# Substitutions in a nanobody against Alienimonas TsaE

An isoleucine on a strand of the target sits at the heart of this binding site, with small alanine, serine and threonine side chains nearby. The target is the tRNA threonylcarbamoyladenosine biosynthesis protein TsaE from Alienimonas, and the binder is a nanobody (VHH). All structures and binding effects here are model predictions, so experiments might show something different.

Target sequence: MPQSLHNPPAASPPDGTALAGGADADSRTAAILTLSNETDTDRLGRVLASLLRVGSVVGLNGELGAGKTRLVRAVALACGVEPEQIGSPTFTLVREYVARTAPRVPAELRLPPLLFHLDAYRLADEDDYLNLGPEEFIESGAMLIEWAERVDEVLPTDRLTLSLAATGETSRSVALSAGGPDSRRLRDAILAAFDPASLPAAGRDED

Starting nanobody: DVQLQASGGGSVQAGGSLRLSCVASQNVFRFGLTGWYRQVPGSQRERVALILEDVTDYAGSVEGRFTISRDNAKNSIYLQMNNLKPEDSAVYYCRAQSGKDYWGQGTQVTVSS

Structure prediction before any mutation:
Amino acid sequence: MPQSLHNPPAASPPDGTALAGGADADSRTAAILTLSNETDTDRLGRVLASLLRVGSVVGLNGELGAGKTRLVRAVALACGVEPEQIGSPTFTLVREYVARTAPRVPAELRLPPLLFHLDAYRLADEDDYLNLGPEEFIESGAMLIEWAERVDEVLPTDRLTLSLAATGETSRSVALSAGGPDSRRLRDAILAAFDPASLPAAGRDED
Amino acid sequence: DVQLQASGGGSVQAGGSLRLSCVASQNVFRFGLTGWYRQVPGSQRERVALILEDVTDYAGSVEGRFTISRDNAKNSIYLQMNNLKPEDSAVYYCRAQSGKDYWGQGTQVTVSS
């Protein structure tokens, strides 16, 4: 056991547990998911929607055409937003969606009551973001921010960042980065849902 | 057209180290899914290490021994390979996916016991 006390982490966990609890910065894992097609993108939206809480902040990075807006649409649909109410990604307006239809959602499946969609593309700087009053959004719902890198310095440290890259016509890769407890919860749960060992049985109808 | 040129392979005894480099003719590593794959004759190529933005992902067999890094100013990615084992012997390929899919020509790594 050469030199492990000074350079490498104090201990490497067994396979399958490297994502949890280490003090080692390199073992604080982010992962890269493969979304083979648009069905996988829609599934990521559904998984994310099931995990959001009041105060959750999700930043979406990636070039034009990387799939940010499709993912936001998938989250909104999974939160019960009517398709006709989901707006264009080119607006800089904060779009507010009622995330649940009260009669159809059991109380135990608590979703944030509001979903805020912000497209930071048109914001000139961080002051434009702050002038929107984002604290009120965080206090009342969950926030999805396209082009979040444009306002990175004023976003909450505890945010989940999803960085999308186009890897084919409909395929994407998504890097997940967490900055604190809520975002780590989101990241870890998403990674678990996309673990190949959790893959649903082929040919079954799964929602 | 974009060319990826991998280098730094060679022969080394088990426990040794090598550093692979891959230089792109254009800026394809900055925004794309980028990394290293390896292939033993008769097998499929397998993922070794990927980087997207500042997020890295490693195959379990190399975790803790290999480190991927990127230098956007030099249009380059690297793979630092420590504590090499005979099963690490393979042709190593760099790859970048940024709309299109680009592969390097490979560099041979041979680890003798």

Residues are numbered sequentially along each chain, without an antibody numbering scheme. The isoleucine is the target's Ile32, and the nanobody covers it with Leu33 from CDR1 and Leu52 and Asp57 from CDR2. Elsewhere in CDR2, Glu53 lies against the target's Ser163, and Val55 against its Ala30, Ala31 and Ala175. Phe31 in CDR1 rests on the target's Glu63, while CDR3 meets the loop carrying its Ala166 and Thr167.

Each design makes one substitution in the running best, which at first is the starting nanobody.

## Q97H

What happens when histidine replaces Gln97 in CDR3? Predicted affinity decreases sharply. The glutamine lies against the target's Thr167 and forms a hydrogen bond with its backbone, whereas the histidine design cannot be placed on the target with confidence. A shorter, stiffer ring may be unable to reach where the flexible amide does. Gln97 stays.

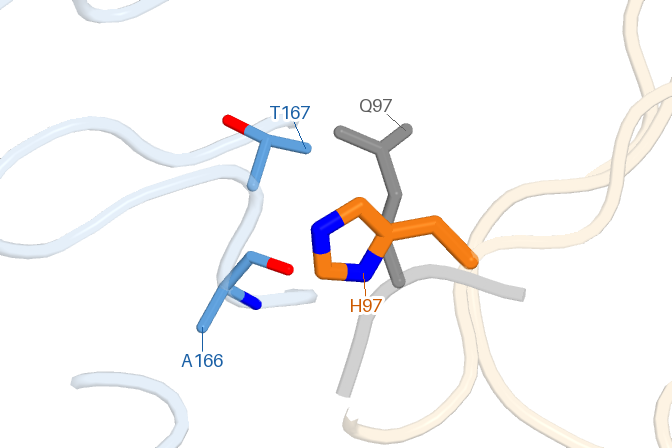
Q97H near the target's Ala166 and Thr167, with the old side chain in gray, the new one in orange and target residues in blue. Dashes in these pictures mark polar contacts in a single prediction; the text follows the consensus of the predictions, so the two can differ.

## T34N

How does the nanobody fare with asparagine in place of Thr34 in CDR1? It is predicted to bind more tightly. Neither residue has a lasting contact with the target, but the pose shifts: the binder's Leu52 picks up the target's Ser163, and its Asp57 leaves the target's Ile32. The effect is probably indirect, perhaps through the way CDR1 holds the neighboring Leu33. The T34N design becomes the running best.

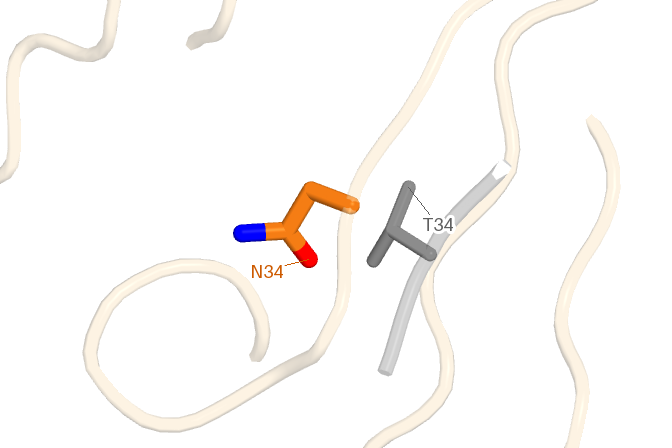
T34N, with no target residue close enough to be drawn.

## D101T

What does threonine do in place of Asp101 in CDR3? Computed binding goes down steeply. The aspartate makes no consistent contact with the target, yet the threonine design has no reliable pose. Contacts do not explain this, though the carboxylate may help hold the loop in shape. The substitution is dropped.

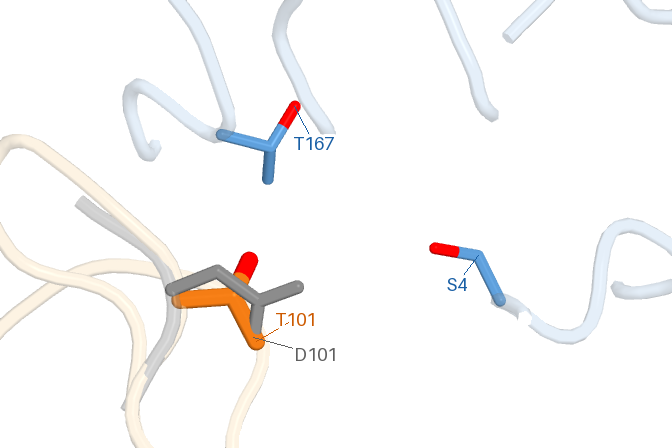
D101T laid onto the earlier design's pose, with the target's Ser4 and Thr167.

## S98N

Does it matter whether CDR3 has serine or asparagine at position 98? Predicted affinity is essentially unchanged. Ser98 only grazes the target's Ala166, and in a shifted pose the asparagine brushes both Ala166 and Glu63. Such light contacts seem to add little, and the running best keeps its serine.

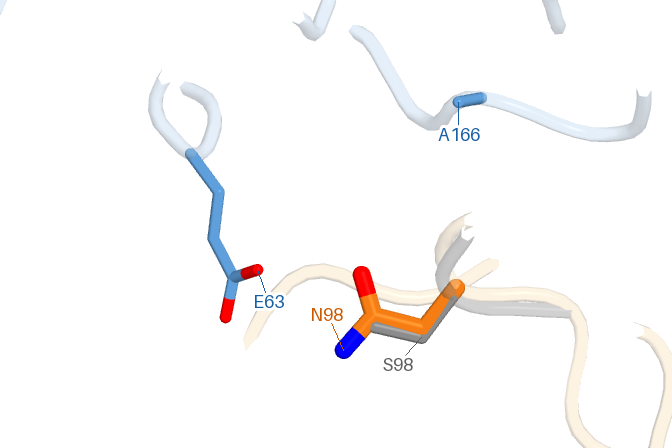
S98N near the target's Glu63 and Ala166, with the old binder laid onto the new pose.

## V55I

What comes of enlarging Val55 in CDR2 to isoleucine? The design is predicted to bind more weakly. In the running best, the valine sits against the target's Ala31 and Ala175. Isoleucine keeps these partners and adds the target's Ile32, but the pose moves. The extra carbon may push the loop away from a snug fit, costing more than the new contact returns. Valine is retained.

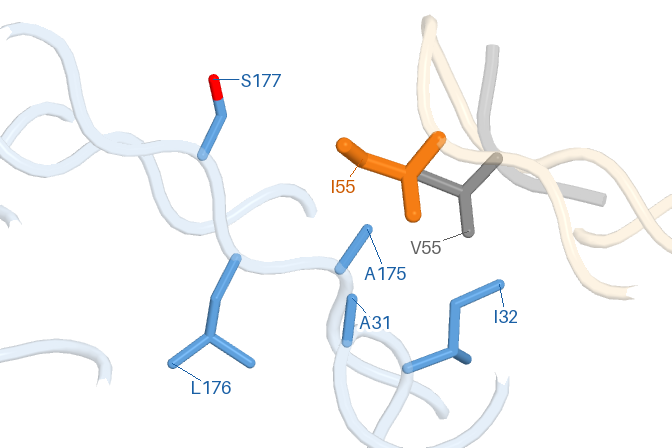
V55I beside the target's Ala31, Ile32 and Ala175.

## D101Q

How does glutamine compare with aspartate at CDR3 position 101? Predicted affinity decreases by a wide margin. As with threonine, no dependable pose emerges, although the aspartate itself has no regular partner on the target. Glutamine is polar but longer and uncharged, which suggests that polarity alone is not enough here. Asp101 remains.

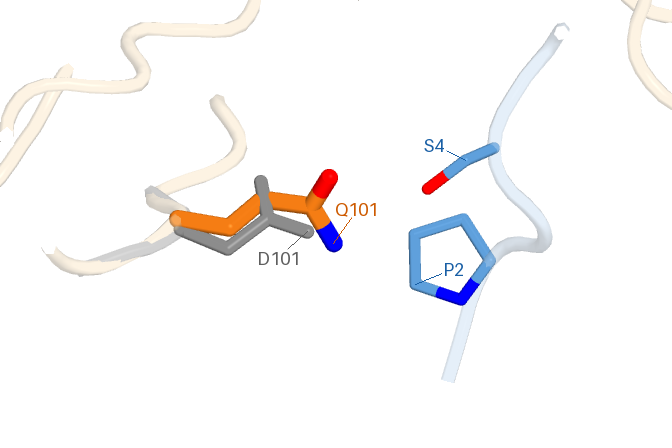
D101Q laid onto the earlier design's pose, with the target's Pro2 and Ser4.

## S98G

What if Ser98 in CDR3 loses its side chain and becomes glycine? Computed binding goes down. The pose shifts, but glycine skims the target's Ala166 much as serine does, so the contacts offer little explanation. Placed next to the binder's Gly99, another glycine may leave the loop too flexible. The running best is unchanged.

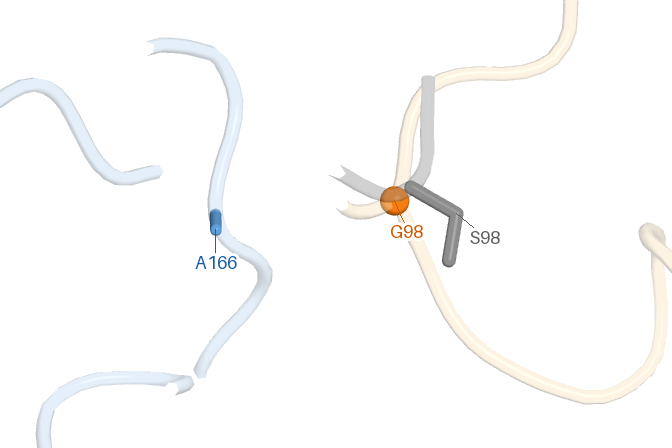
S98G next to the target's Ala166.

## S98H

And with histidine at that same CDR3 position, 98? The nanobody is predicted to bind more weakly. In place of serine's faint touch on the target's Ala166, histidine leans on the target's Glu63 and forms a hydrogen bond with it, in a shifted pose.

An exposed hydrogen bond competes with water and may not repay the adjustment needed to fit a ring. Taken with the asparagine and glycine designs, this suggests that a small polar side chain suits the position. Ser98 stays.

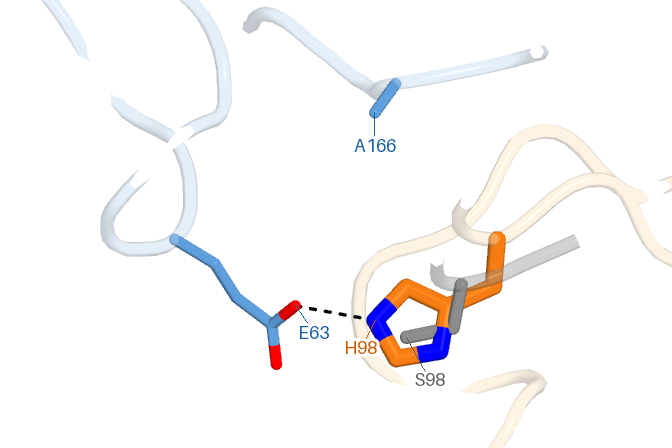
S98H with the target's Glu63 and Ala166.

## V55F

What is the effect of phenylalanine in place of Val55 in CDR2? Predicted affinity decreases greatly. Valine's fit against the target's Ala31 and Ala175 gives way to a complex too uncertain to interpret. The penalty grows from isoleucine to phenylalanine, as would be expected if space here is limited. Val55 is kept.

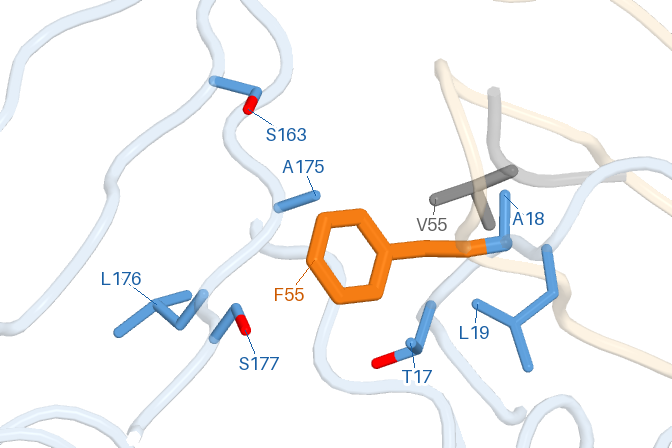
V55F among target residues including Leu19, Ser163, Ala175 and Ser177.

## R95Y

How does the design respond when Arg95, at the base of CDR3, becomes tyrosine? Computed binding goes down a long way. The arginine has no persistent contact with the target, and the tyrosine design yields no trustworthy pose. No lost contact accounts for this, but the arginine's charge or shape could support the loop from within the nanobody. The substitution is discarded.

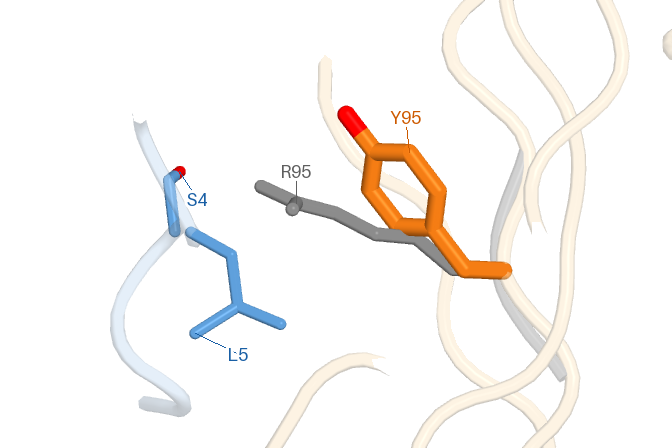
R95Y laid onto the earlier design's pose, with the target's Ser4 and Leu5.

## E53S

What follows from shortening Glu53 in CDR2 to serine? Predicted affinity increases. The glutamate merely rests against the target's Ser163, whereas the serine forms a hydrogen bond with it. The pose shifts, and the binder's Leu52 gives up its own contact with Ser163.

A short hydroxyl side chain plausibly suits this strand because it can bond at close range without pressing a charge against an uncharged partner. The running best now carries T34N/E53S.

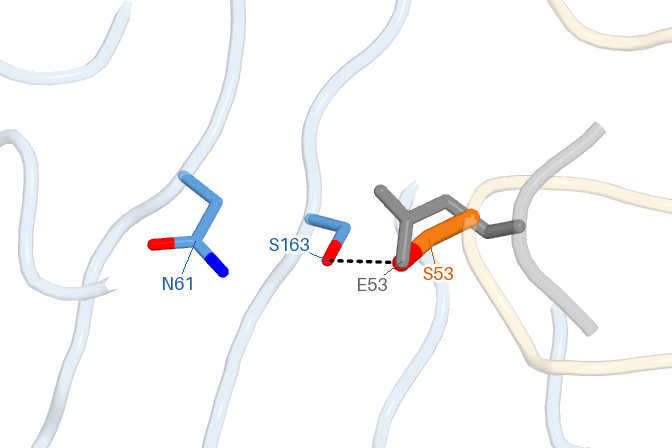
E53S near the target's Asn61 and Ser163.

## F31Y

What does adding a hydroxyl to Phe31 in CDR1, making it tyrosine, do? The design is predicted to bind more tightly. Phenylalanine lies against the target's Gly62 and Glu63. Tyrosine preserves that packing in a shifted pose and adds a hydrogen bond to Glu149, on a helix of the target.

The ring is already in place, so its hydroxyl probably gains an acidic partner at little cost. This substitution is carried forward, making F31Y/T34N/E53S the running best.

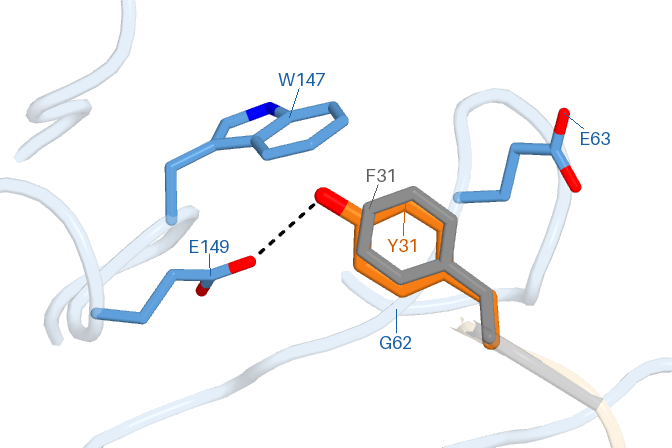
F31Y with the target's Gly62, Glu63, Trp147 and Glu149, the old binder laid onto the new pose.

## D101V

How does valine fare in place of Asp101 in CDR3? The nanobody is predicted to bind much more weakly. Again the aspartate has no stable target contact to lose, and again its replacement leaves the pose uncertain. Threonine, glutamine and valine differ in shape and polarity but all lack the negative charge, which points to a role for the carboxylate, possibly within the nanobody. Asp101 is kept.

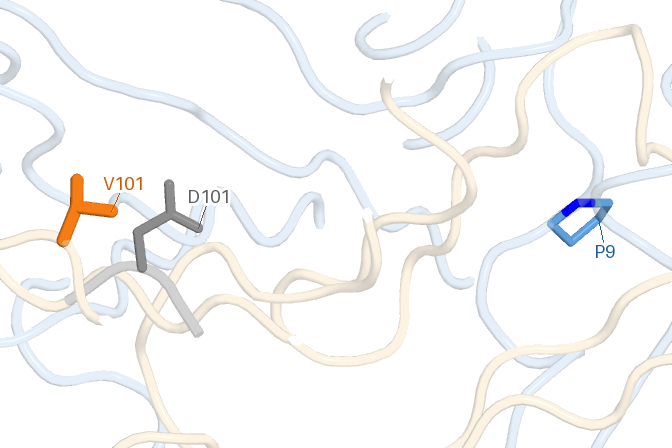
D101V with the target's Pro9.

## D54Y

What happens when tyrosine takes the place of Asp54 in CDR2? Computed binding goes down sharply. Neither side chain holds a contact with the target, but the nanobody adopts a different pose. Aspartate often stabilizes tight turns, and a bulky ring here may disturb the loop that presents the binder's Leu52, Ser53 and Val55. The running best stands.

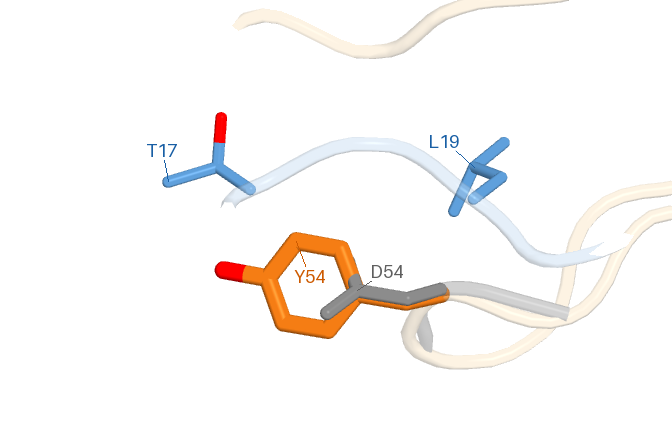
D54Y with the target's Thr17 and Leu19, the old binder laid onto the new pose.

## S53E

What does returning Ser53 in CDR2 to glutamate do, now that Tyr31 is present? Predicted affinity decreases. The pose shifts, and the hydrogen bond to the target's Ser163 reverts to simple packing. This mirrors the earlier E53S design and shows that the predicted preference for serine holds with either aromatic residue at binder position 31. Ser53 stays.

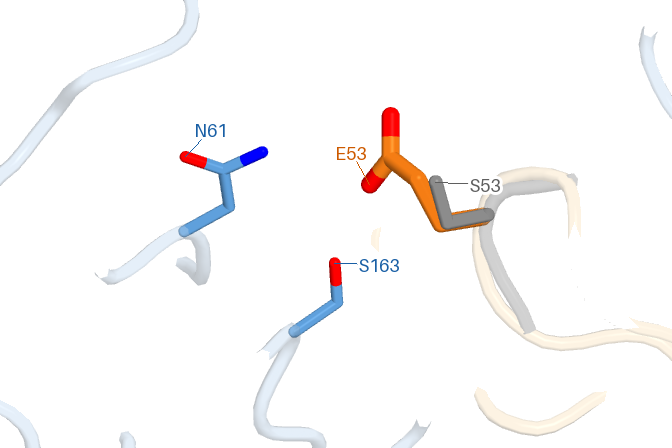
S53E near the target's Asn61 and Ser163, with the old binder laid onto the new pose.

## F29S

How does serine do in place of Phe29 in CDR1? The design is predicted to bind more weakly. The phenylalanine does not regularly touch the target, while the serine just brushes the target's Asn131 in a different pose. An aromatic residue at this position often tucks into the nanobody and anchors CDR1, so removing it may loosen the loop. Phe29 is retained.

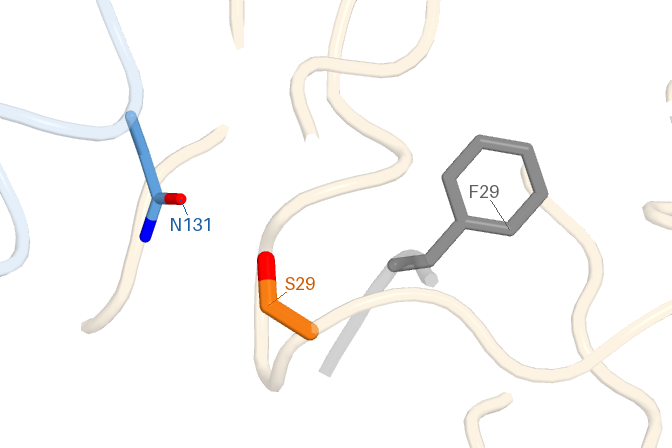
F29S near the target's Asn131, with the old binder laid onto the new pose.

## Y102D

What results from changing Tyr102, at the end of CDR3, to aspartate? Predicted affinity decreases steeply. Neither residue makes steady contact with the target, yet the nanobody settles into another pose. The contacts leave the cause open, but losing the ring and placing a negative charge beside the binder's Asp101 could reshape the loop. The substitution is not kept.

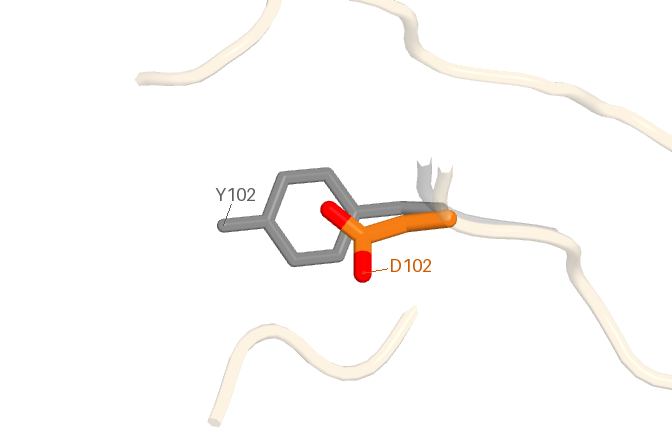
Y102D, with the old binder laid onto the new pose and no target residue near enough to be drawn.

## The best design and what the target wants

The best design overall is F31Y/T34N/E53S. It is predicted to bind much more tightly than the starting nanobody, and its interface is modelled with confidence.

Its sequence: DVQLQASGGGSVQAGGSLRLSCVASQNVFRYGLNGWYRQVPGSQRERVALILSDVTDYAGSVEGRFTISRDNAKNSIYLQMNNLKPEDSAVYYCRAQSGKDYWGQGTQVTVSS

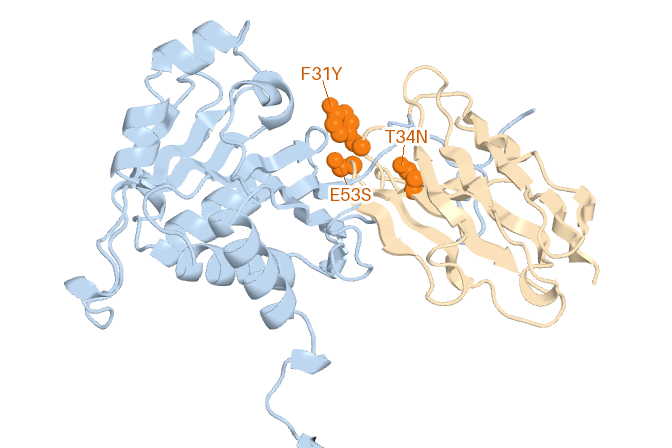
The whole final complex, with the target in pale blue, the binder in pale orange and the side chains that differ from the start as orange spheres.

The predictions favor compact hydrophobic side chains over the target's strands. The binder's Leu52 covers Ile32, Ala165, Ser173, Val174 and Ala175, and its Leu33 lies on Ile32 and Thr167, although neither leucine was varied. Binder position 55, which ends up against Ala31, Ile32 and Ala175, does better with valine than with either larger residue tried. The binder's Asp57 rests on the target's Thr29.

Around that core, the predictions favor well-placed hydroxyls: a binder serine at 53 to bond with the target's Ser163, and a tyrosine at 31 to lie on the target's Gly62 and Glu63 while reaching its Glu149. In CDR3, Gln97 packs against the target's Thr167, and Gly99 makes a backbone-to-backbone hydrogen bond with its Ala166. Position 98 does best with a small polar residue, serine or asparagine.

Away from the contacts, the predictions favor asparagine at binder position 34 and keeping Phe29, Asp54, Arg95, Asp101 and Tyr102, which may shape the loops. They argue against extra bulk at 55, glutamate at 53, histidine at 97 or 98 and glycine at 98, and against assuming that a residue is free to change because it does not touch the target.